# Side-chain variants of a nanobody against a UPF0033 domain-containing protein

The starting design was a nanobody (VHH) modelled against a largely helical face of a UPF0033 domain-containing protein. All structures and outcomes described here were computed, and none was measured.

Target sequence: MMNVKQVLDAKGLACPMPIVRTKKAMDTLQTGEVLEVHVTDKGSVKDIPAWANKGGHDIVKHVEEADVLKFWIKKA

Starting nanobody sequence: QLQLVESGGGLVQAGGSLRLSCTASGSAEDMGWFRQGPGKEREFVAVIFVDDGETYYVDSVKGRFTISRDNAKNTLYLQMNSLKSEDTAVYYCAALLSLDSDDMYWGKGTRVTVSS

Co-folded model of the target and the binder:
């Protein structure tokens, strides 16, 4: 979990671009590696966890501060 | 430059079905559908990912719309079932250019009108 492989900056992007960018970044990772995702799209509070769960990935942490949502997603 | 041509729009009664098509002039990465209803901003409808065929939909169309792609024909489809009046919109085909760009190519749109 503390070994973040990649940080994805998806702030300022509207649906569906946070999901698109997250999926593309995750596709470059190996099982067990962690992607850190930053978004500002409010729909992403539900969309990113739903996408991750559908793909079998584990959201190991999320933080909401100052209108920025951050997710740590472990590749399945 | 990639060109996208939509077809299949029309007038349909509520509860009915339509199938939209979008033919791309060349290879595209991920493709999707957006729509713009009267007096509204353009909104996302569905996307299909080129590398694994995974799909993602806006909640309001889940279970009613199905996005699919025929790679041999470079054609994107949207099967729309159980149509509602709120589905009335101009539907746009869109194609993503790259991961490092937010650039999208857009078709000219095809109008769908759902009457009660």
């Amino acid at each position: 979990m503390m070994n973040v492989k990649q940080v994805l900056d998806a702030k300022g992007l509207a649906c569906p671009m946070p999901i698109v960018r997250t999926k593309k970044a995750m596709d470059t990772l190996q099982t067990g590696e962690v992607l850190e995702v930053h978004v500002t799209d409010k729909g992403s509070v539900k969309d990113i966890p739903a996408w991750a769960n559908k793909g079998g990935h584990d959201i190991v942490k999320h933080v909401e501060e100052a209108d920025v949502l951050k997710f740590w997603i472990k590749k399945a | 430059q990639l060109q996208l041509v939509e077809s299949g729009g029309g007038l349909v009664q509520a509860g009915g079905s339509l199938r939209l098509s979008c033919t791309a002039s060349g290879s595209a990465e991920d493709m999707g559908w957006f729509r713009q209803g009267p007096g509204k901003e353009r909104e996302f409808v569905a996307v299909i990912f080129v590398d694994d065929g995974e799909t993602y939909y806006v909640d309001s169309v889940k279970g009613r719309f199905t996005i699919s792609r025929d790679n041999a024909k470079n054609t994107l489809y949207l099967q729309m079932n159980s149509l509602k009046s709120e589905d009335t919109a101009v539907y746009y085909c869109a194609a993503l250019l790259s991961l490092d760009s937010d650039d999208m190519y857009w078709g000219k749109g095809t109008r769908v009108t759902v009457s009660s």

Residues are numbered sequentially along each chain, not by an antibody scheme. The nanobody's framework residues Phe34 and Phe44 rested on a target loop at Pro16, while its Phe49, Tyr56 and Leu96 covered the adjoining helix around Met17, Ile19 and Val20. Around this nonpolar centre, binder aspartates formed salt bridges to the target: Asp30 to Lys24, Asp51 and Asp52 to Lys23, and Asp102 to Arg21. Each round edited the running best and was compared with it.

## The nonpolar centre and its rim

Round 1 placed tryptophan instead of Met104 in the binder's third hypervariable loop (CDR3), and was predicted to boost binding greatly. Methionine had made no lasting contact, whereas tryptophan lay against target Met17, and binder Asp102 settled against target Leu13 and Met17. The broad indole ring probably covered nonpolar surface that methionine had left open. This variant became the running best.

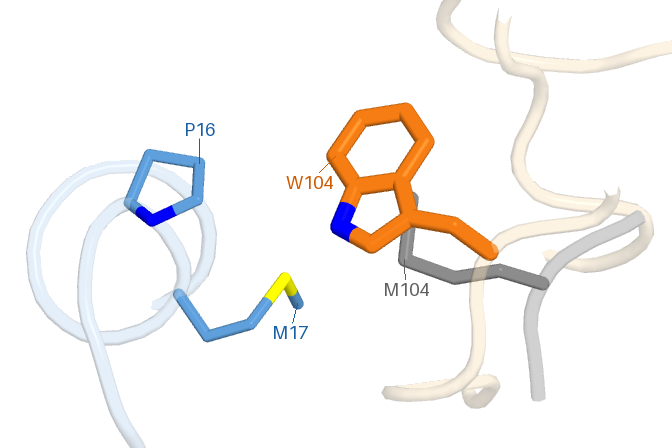
Tryptophan in place of Met104 near target Pro16 and Met17, with the old side chain gray, the new one orange and target residues blue. Each close-up shows one of several predicted models, with close polar atoms joined by dashes; the text follows the consensus of the predictions, so the two can differ.

Round 2 combined asparagine in place of Asp30, in CDR1, with isoleucine in place of Thr55, at the end of CDR2, and was predicted to be strongly deleterious. Position 30 lost its salt bridge to target Lys24, which paired with binder Asp100 instead, and position 55 lost a marginal contact with target Lys54. The effects of the two edits could not be separated, and neither was kept.

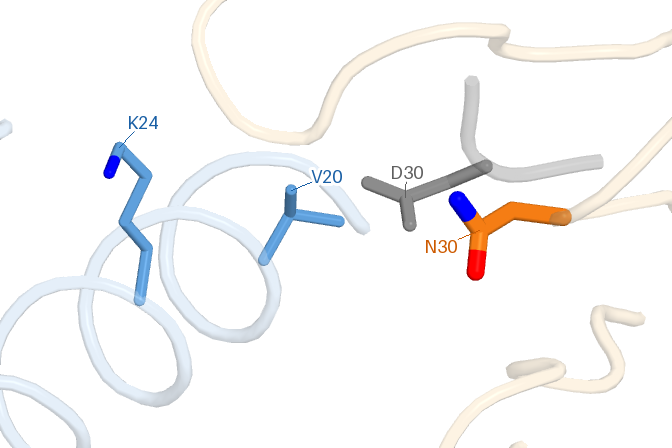
Asparagine in place of Asp30, with target Val20 and Lys24.

In round 3, proline in place of Thr55 and valine in place of Leu96 were together predicted to diminish binding sharply. Position 55 gained a backbone hydrogen bond to target Lys54, but the shorter valine in CDR3 fell away from Met17. Binder Glu54 and Tyr56 also lost contact with target Trp51. Reduced packing, a backbone distorted by proline, or both may have been responsible, and the pair was dropped.

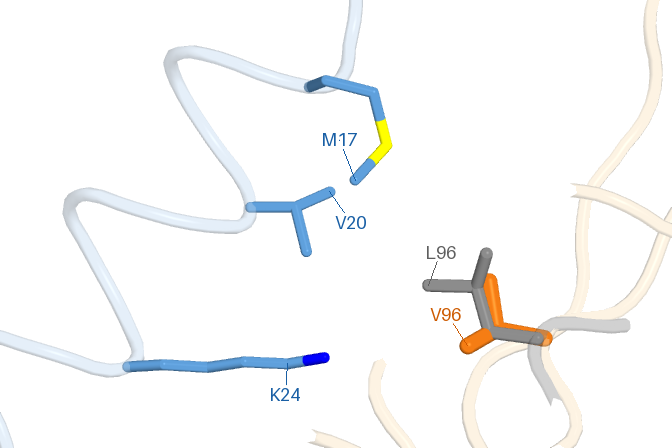
Valine in place of Leu96, with target Met17, Val20 and Lys24.

With leucine in place of Trp104, the round 4 variant was predicted to bind much more weakly. Like the original methionine, leucine made no stable contact with the target, suggesting that hydrophobicity without the ring's reach toward Met17 was insufficient.

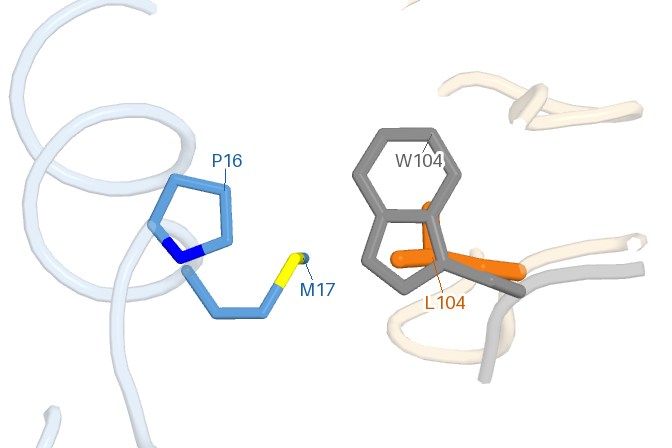
Leucine in place of Trp104, with target Pro16 and Met17.

Round 5 tried tyrosine in place of Trp104, which left the design far less likely to bind, by the model. Tyrosine still touched target Met17, so the contacts alone did not explain the result. Its smaller, more polar ring may have covered the patch less well. Trp104 was retained.

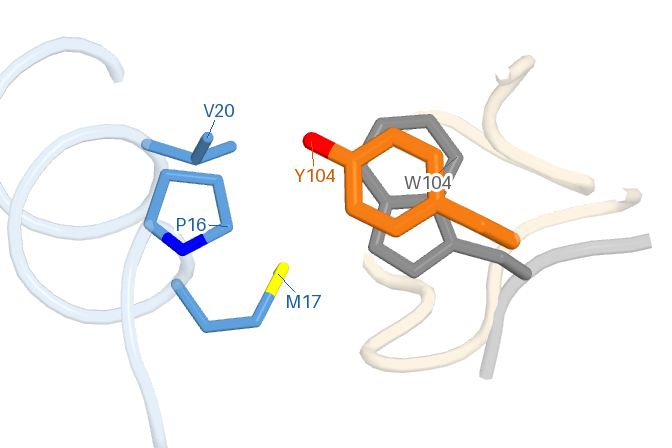
Tyrosine in place of Trp104, with target Pro16, Met17 and Val20.

Leucine in place of Asp30, in round 6, was predicted to be beneficial. It exchanged the salt bridge to target Lys24 for nonpolar contact with Val20. Elsewhere, binder Glu54 gained a salt bridge to target Lys23, while binder Asp102 drew back from Leu13 and Met17. The charge at position 30 thus appeared dispensable when replaced by packing, which asparagine had not supplied. Leu30 was carried forward.

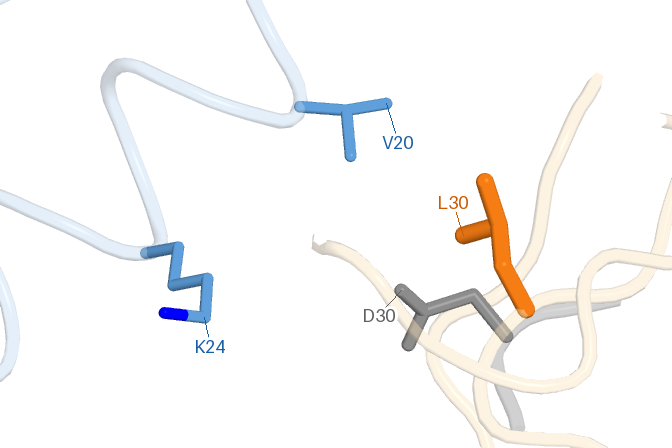
Leucine in place of Asp30, with target Val20 and Lys24.

## CDR2 and CDR3 along the target helices

Round 7 introduced leucine in place of Tyr56, just beyond CDR2, and asparagine in place of Asp102, and the variant was predicted to bind more tightly. Leucine kept the contact with target Ile19 but gave up tyrosine's hydrogen bond to Asp47 and its contact with Pro16, which binder Val47 now touched. Asp102 had by then only grazed target Leu13 and Arg21, whereas asparagine rested on Leu13. Improved packing may have outweighed the lost hydrogen bond, although neither edit could be credited alone. Both entered the running best.

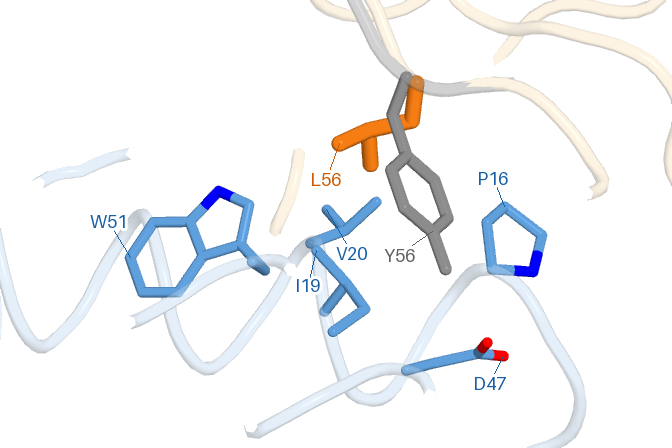
Leucine in place of Tyr56, with target Pro16, Ile19, Val20, Asp47 and Trp51.

Tyrosine in place of both Phe49 (CDR2) and Leu99 (CDR3), in round 8, was predicted to diminish binding greatly. Both positions kept their contacts, and Tyr49 also reached target Lys24. However, binder Glu54 lost its hydrogen bond to target Trp51, and Lys24 switched its salt bridge from binder Asp100 to Asp51. The bulkier side chains may have disturbed their polar neighbours, and neither was adopted.

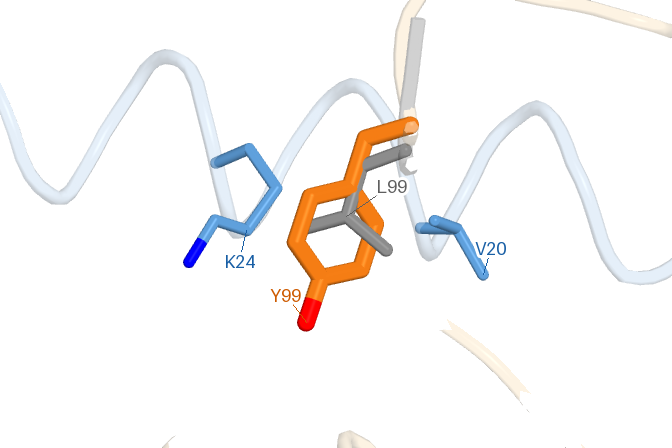
Tyrosine in place of Leu99, with target Val20 and Lys24.

Round 9 paired tryptophan in place of Glu54 with tyrosine in place of Asp100, a combination predicted to be highly deleterious. Trp54 lay against target Ile19 and Lys23 but lacked glutamate's salt bridge to Lys23 and hydrogen bond to Trp51. Tyr100 only brushed the target, where aspartate had made a salt bridge to Lys24 and a backbone hydrogen bond to Arg21. Acids probably suited this lysine-bearing rim better than aromatic rings, and both acids stayed.

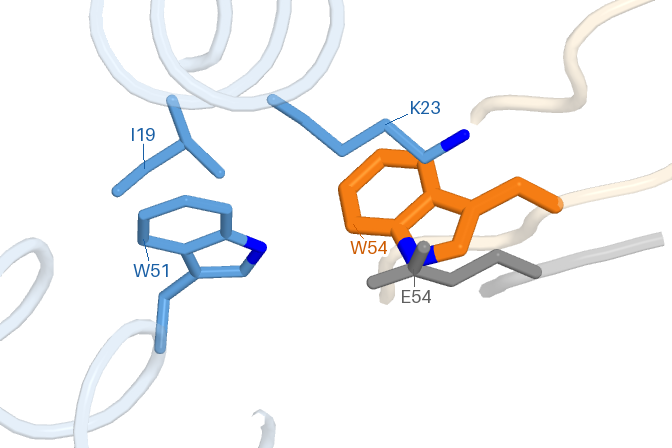
Tryptophan in place of Glu54, with target Ile19, Lys23 and Trp51.

In round 10, arginine in place of Asp52 in CDR2 made the design less likely to bind, by the model. Aspartate had paired with target Lys23 despite lying near the like-charged Asp27, while arginine found no stable partner. The salt bridge was apparently worth more than relief from that repulsion, and Asp52 remained.

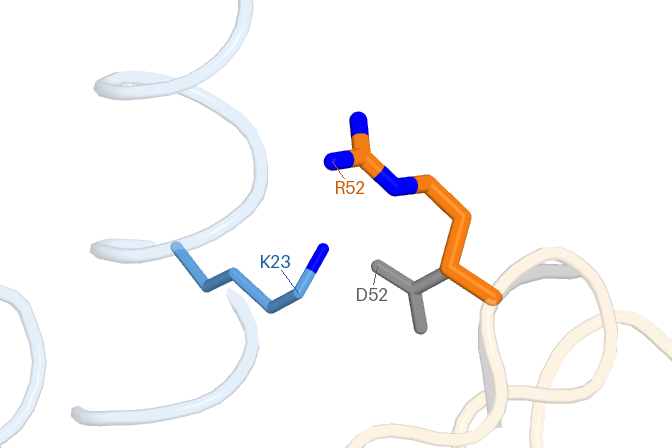
Arginine in place of Asp52, with target Lys23.

## CDR3 beside the target loop

The round 11 variant, with tyrosine in place of Asn102 and leucine in place of Trp104, was predicted to bind far more weakly. Tyr102 preserved the contact with target Leu13, but position 104 lost Pro16 and Met17, and binder Ser101 lost its backbone hydrogen bond to target Arg21. Given round 4, removing tryptophan was probably enough to account for the decline. Both edits were discarded.

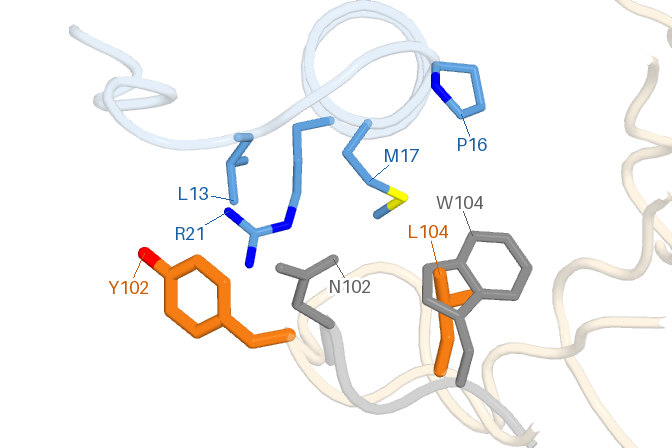
Tyrosine in place of Asn102 and leucine in place of Trp104, with target Leu13, Pro16, Met17 and Arg21.

Valine in place of Asn102, in round 12, was predicted to be roughly neutral. Valine only skimmed target Leu13 and Arg21, and binder Trp104 lost its contact with Met17 while staying on Pro16. Close packing between position 102 and Leu13 therefore seemed inessential. The running best was unchanged.

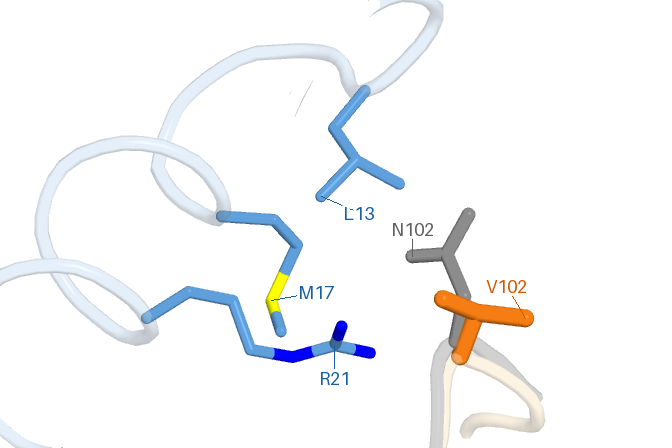
Valine in place of Asn102, with target Leu13, Met17 and Arg21.

## The surface around target Ile19 and Lys23

Round 13 tested isoleucine in place of Phe49, which was predicted to diminish binding. Phenylalanine had spanned target Val20 and Lys23, whereas isoleucine touched only Lys23. The branched side chain was presumably too short to cover both, and Phe49 was kept.

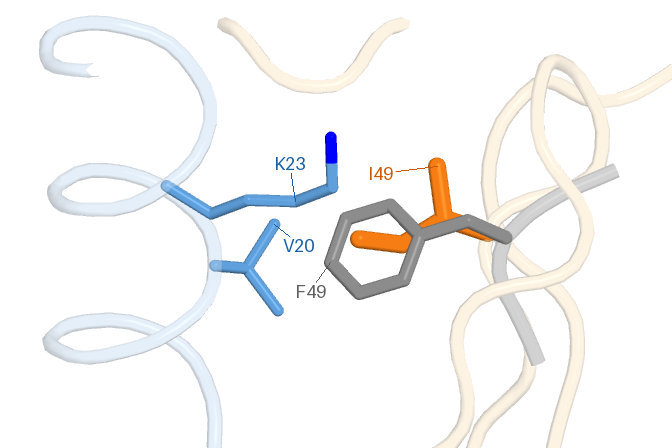
Isoleucine in place of Phe49, with target Val20 and Lys23.

In round 14, tyrosine in place of Leu56 with serine in place of Asn102 was predicted to be deleterious. Tyrosine regained target Pro16 and the hydrogen bond to Asp47, while binder Val47 lost Pro16. Serine traded contact with target Leu13 for a hydrogen bond to Arg21. Added hydrogen bonds thus did not ensure an improvement, perhaps because they replaced bonds to water. Neither edit was carried forward.

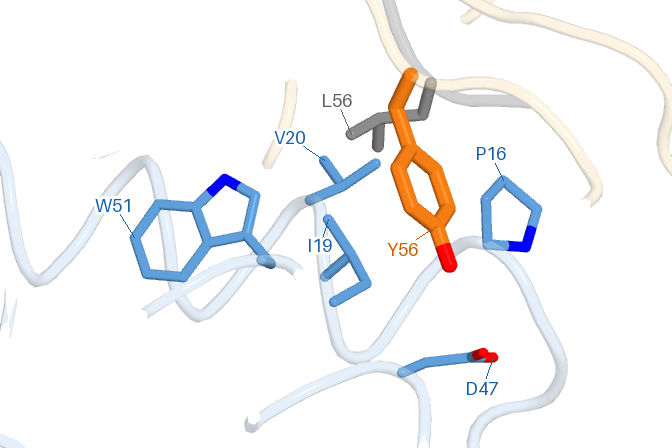
Tyrosine in place of Leu56, with target Pro16, Ile19, Val20, Asp47 and Trp51.

Round 15 combined isoleucine in place of Phe49 with methionine in place of Leu99, giving a variant predicted to bind more weakly. Methionine reproduced leucine's contacts with target Val20 and Lys24 and its backbone hydrogen bond to Arg21, but isoleucine again missed Val20. The resemblance to round 13 pointed to position 49 as the main cause, and the variant was set aside.

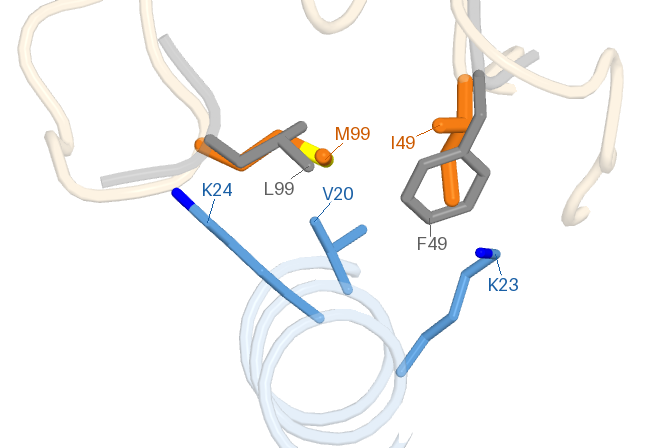
Methionine in place of Leu99 and isoleucine in place of Phe49, with target Val20, Lys23 and Lys24.

With isoleucine in place of Glu54, the round 16 design was less likely to bind, by the model. Isoleucine still lay against target Lys23 but could neither pair with its charge nor accept a hydrogen bond from Trp51. This suggested that the carboxylate mattered, and the running best kept it.

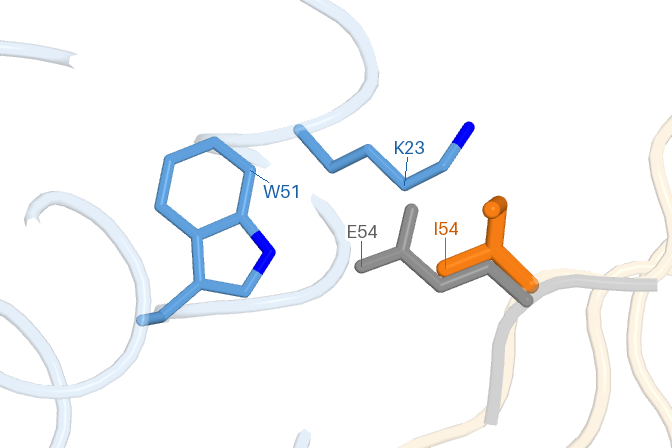
Isoleucine in place of Glu54, with target Lys23 and Trp51.

Round 17 examined tryptophan in place of Glu54 on its own, and this was predicted to diminish binding. The ring touched target Ile19, Lys23 and Trp51, but glutamate's polar bonds were gone and binder Leu99 lost target Val20. Wider packing apparently did not compensate, and the edit was dropped. The steeper decline in round 9 suggested that replacing Asp100 had carried an additional cost.

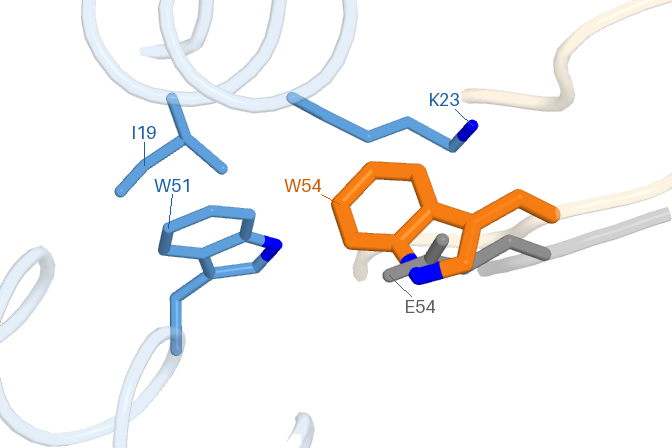
Tryptophan in place of Glu54, with target Ile19, Lys23 and Trp51.

## CDR1 at target Val20

Phenylalanine in place of Leu30, in round 18, was predicted to be strongly deleterious. It touched target Val20 as leucine had, but binder Leu99 lost its own contact with that residue. The ring may have crowded a surface shared by several binder side chains, and it was not kept.

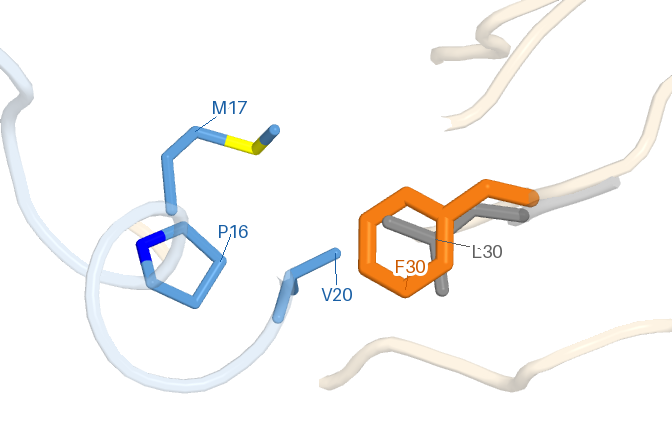
Phenylalanine in place of Leu30, with target Pro16, Met17 and Val20.

In round 19, tryptophan in place of Leu30 gave a design predicted to bind much more weakly. Contact with target Val20 persisted, but binder Val47 left target Pro16 and binder Asp100 lost its backbone hydrogen bond to target Arg21. As with phenylalanine, extra bulk seemed to displace other parts of the interface, and Leu30 stayed.

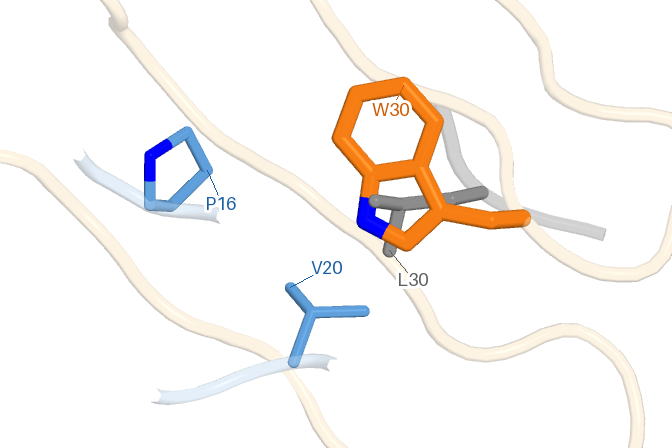
Tryptophan in place of Leu30, with target Pro16 and Val20.

## The interface as a whole

The overall best was the round 7 design, which differed from the start by Leu30, Leu56, Asn102 and Trp104. Its interface was modelled with confidence, and it was predicted to bind much more tightly than the starting nanobody.

Final nanobody sequence: QLQLVESGGGLVQAGGSLRLSCTASGSAELMGWFRQGPGKEREFVAVIFVDDGETLYVDSVKGRFTISRDNAKNTLYLQMNSLKSEDTAVYYCAALLSLDSNDWYWGKGTRVTVSS

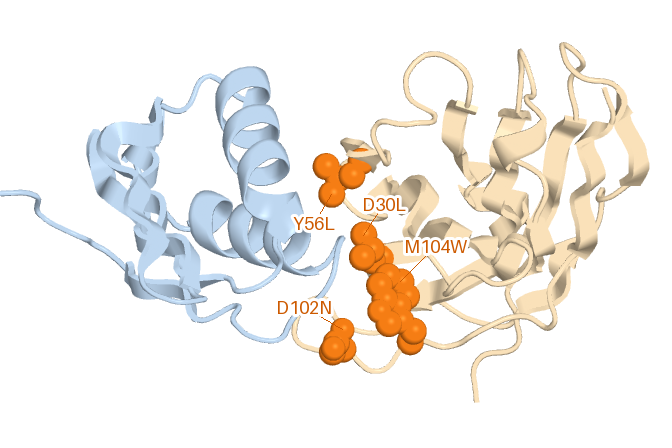
The whole final complex, with the target pale blue, the binder pale orange and side chains that differ from the start as orange spheres.

The predictions favored a binder that covered the target's Pro16, Met17, Ile19 and Val20 with nonpolar side chains of closely matched size. That meant tryptophan at binder position 104, phenylalanine at 49 and leucine at 30. Leucines at 56, 96 and 99 completed this cover with the framework, although those positions were edited only alongside others. At the rim, the predictions favored acids at binder positions 52 and 54 facing target Lys23, and probably at 100 facing Lys24, while position 102 accepted either asparagine or valine. They disfavored smaller side chains at 49 and 104, aromatic rings at 30, a positive charge at 52, and trading the polar bonds of Glu54 for packing alone.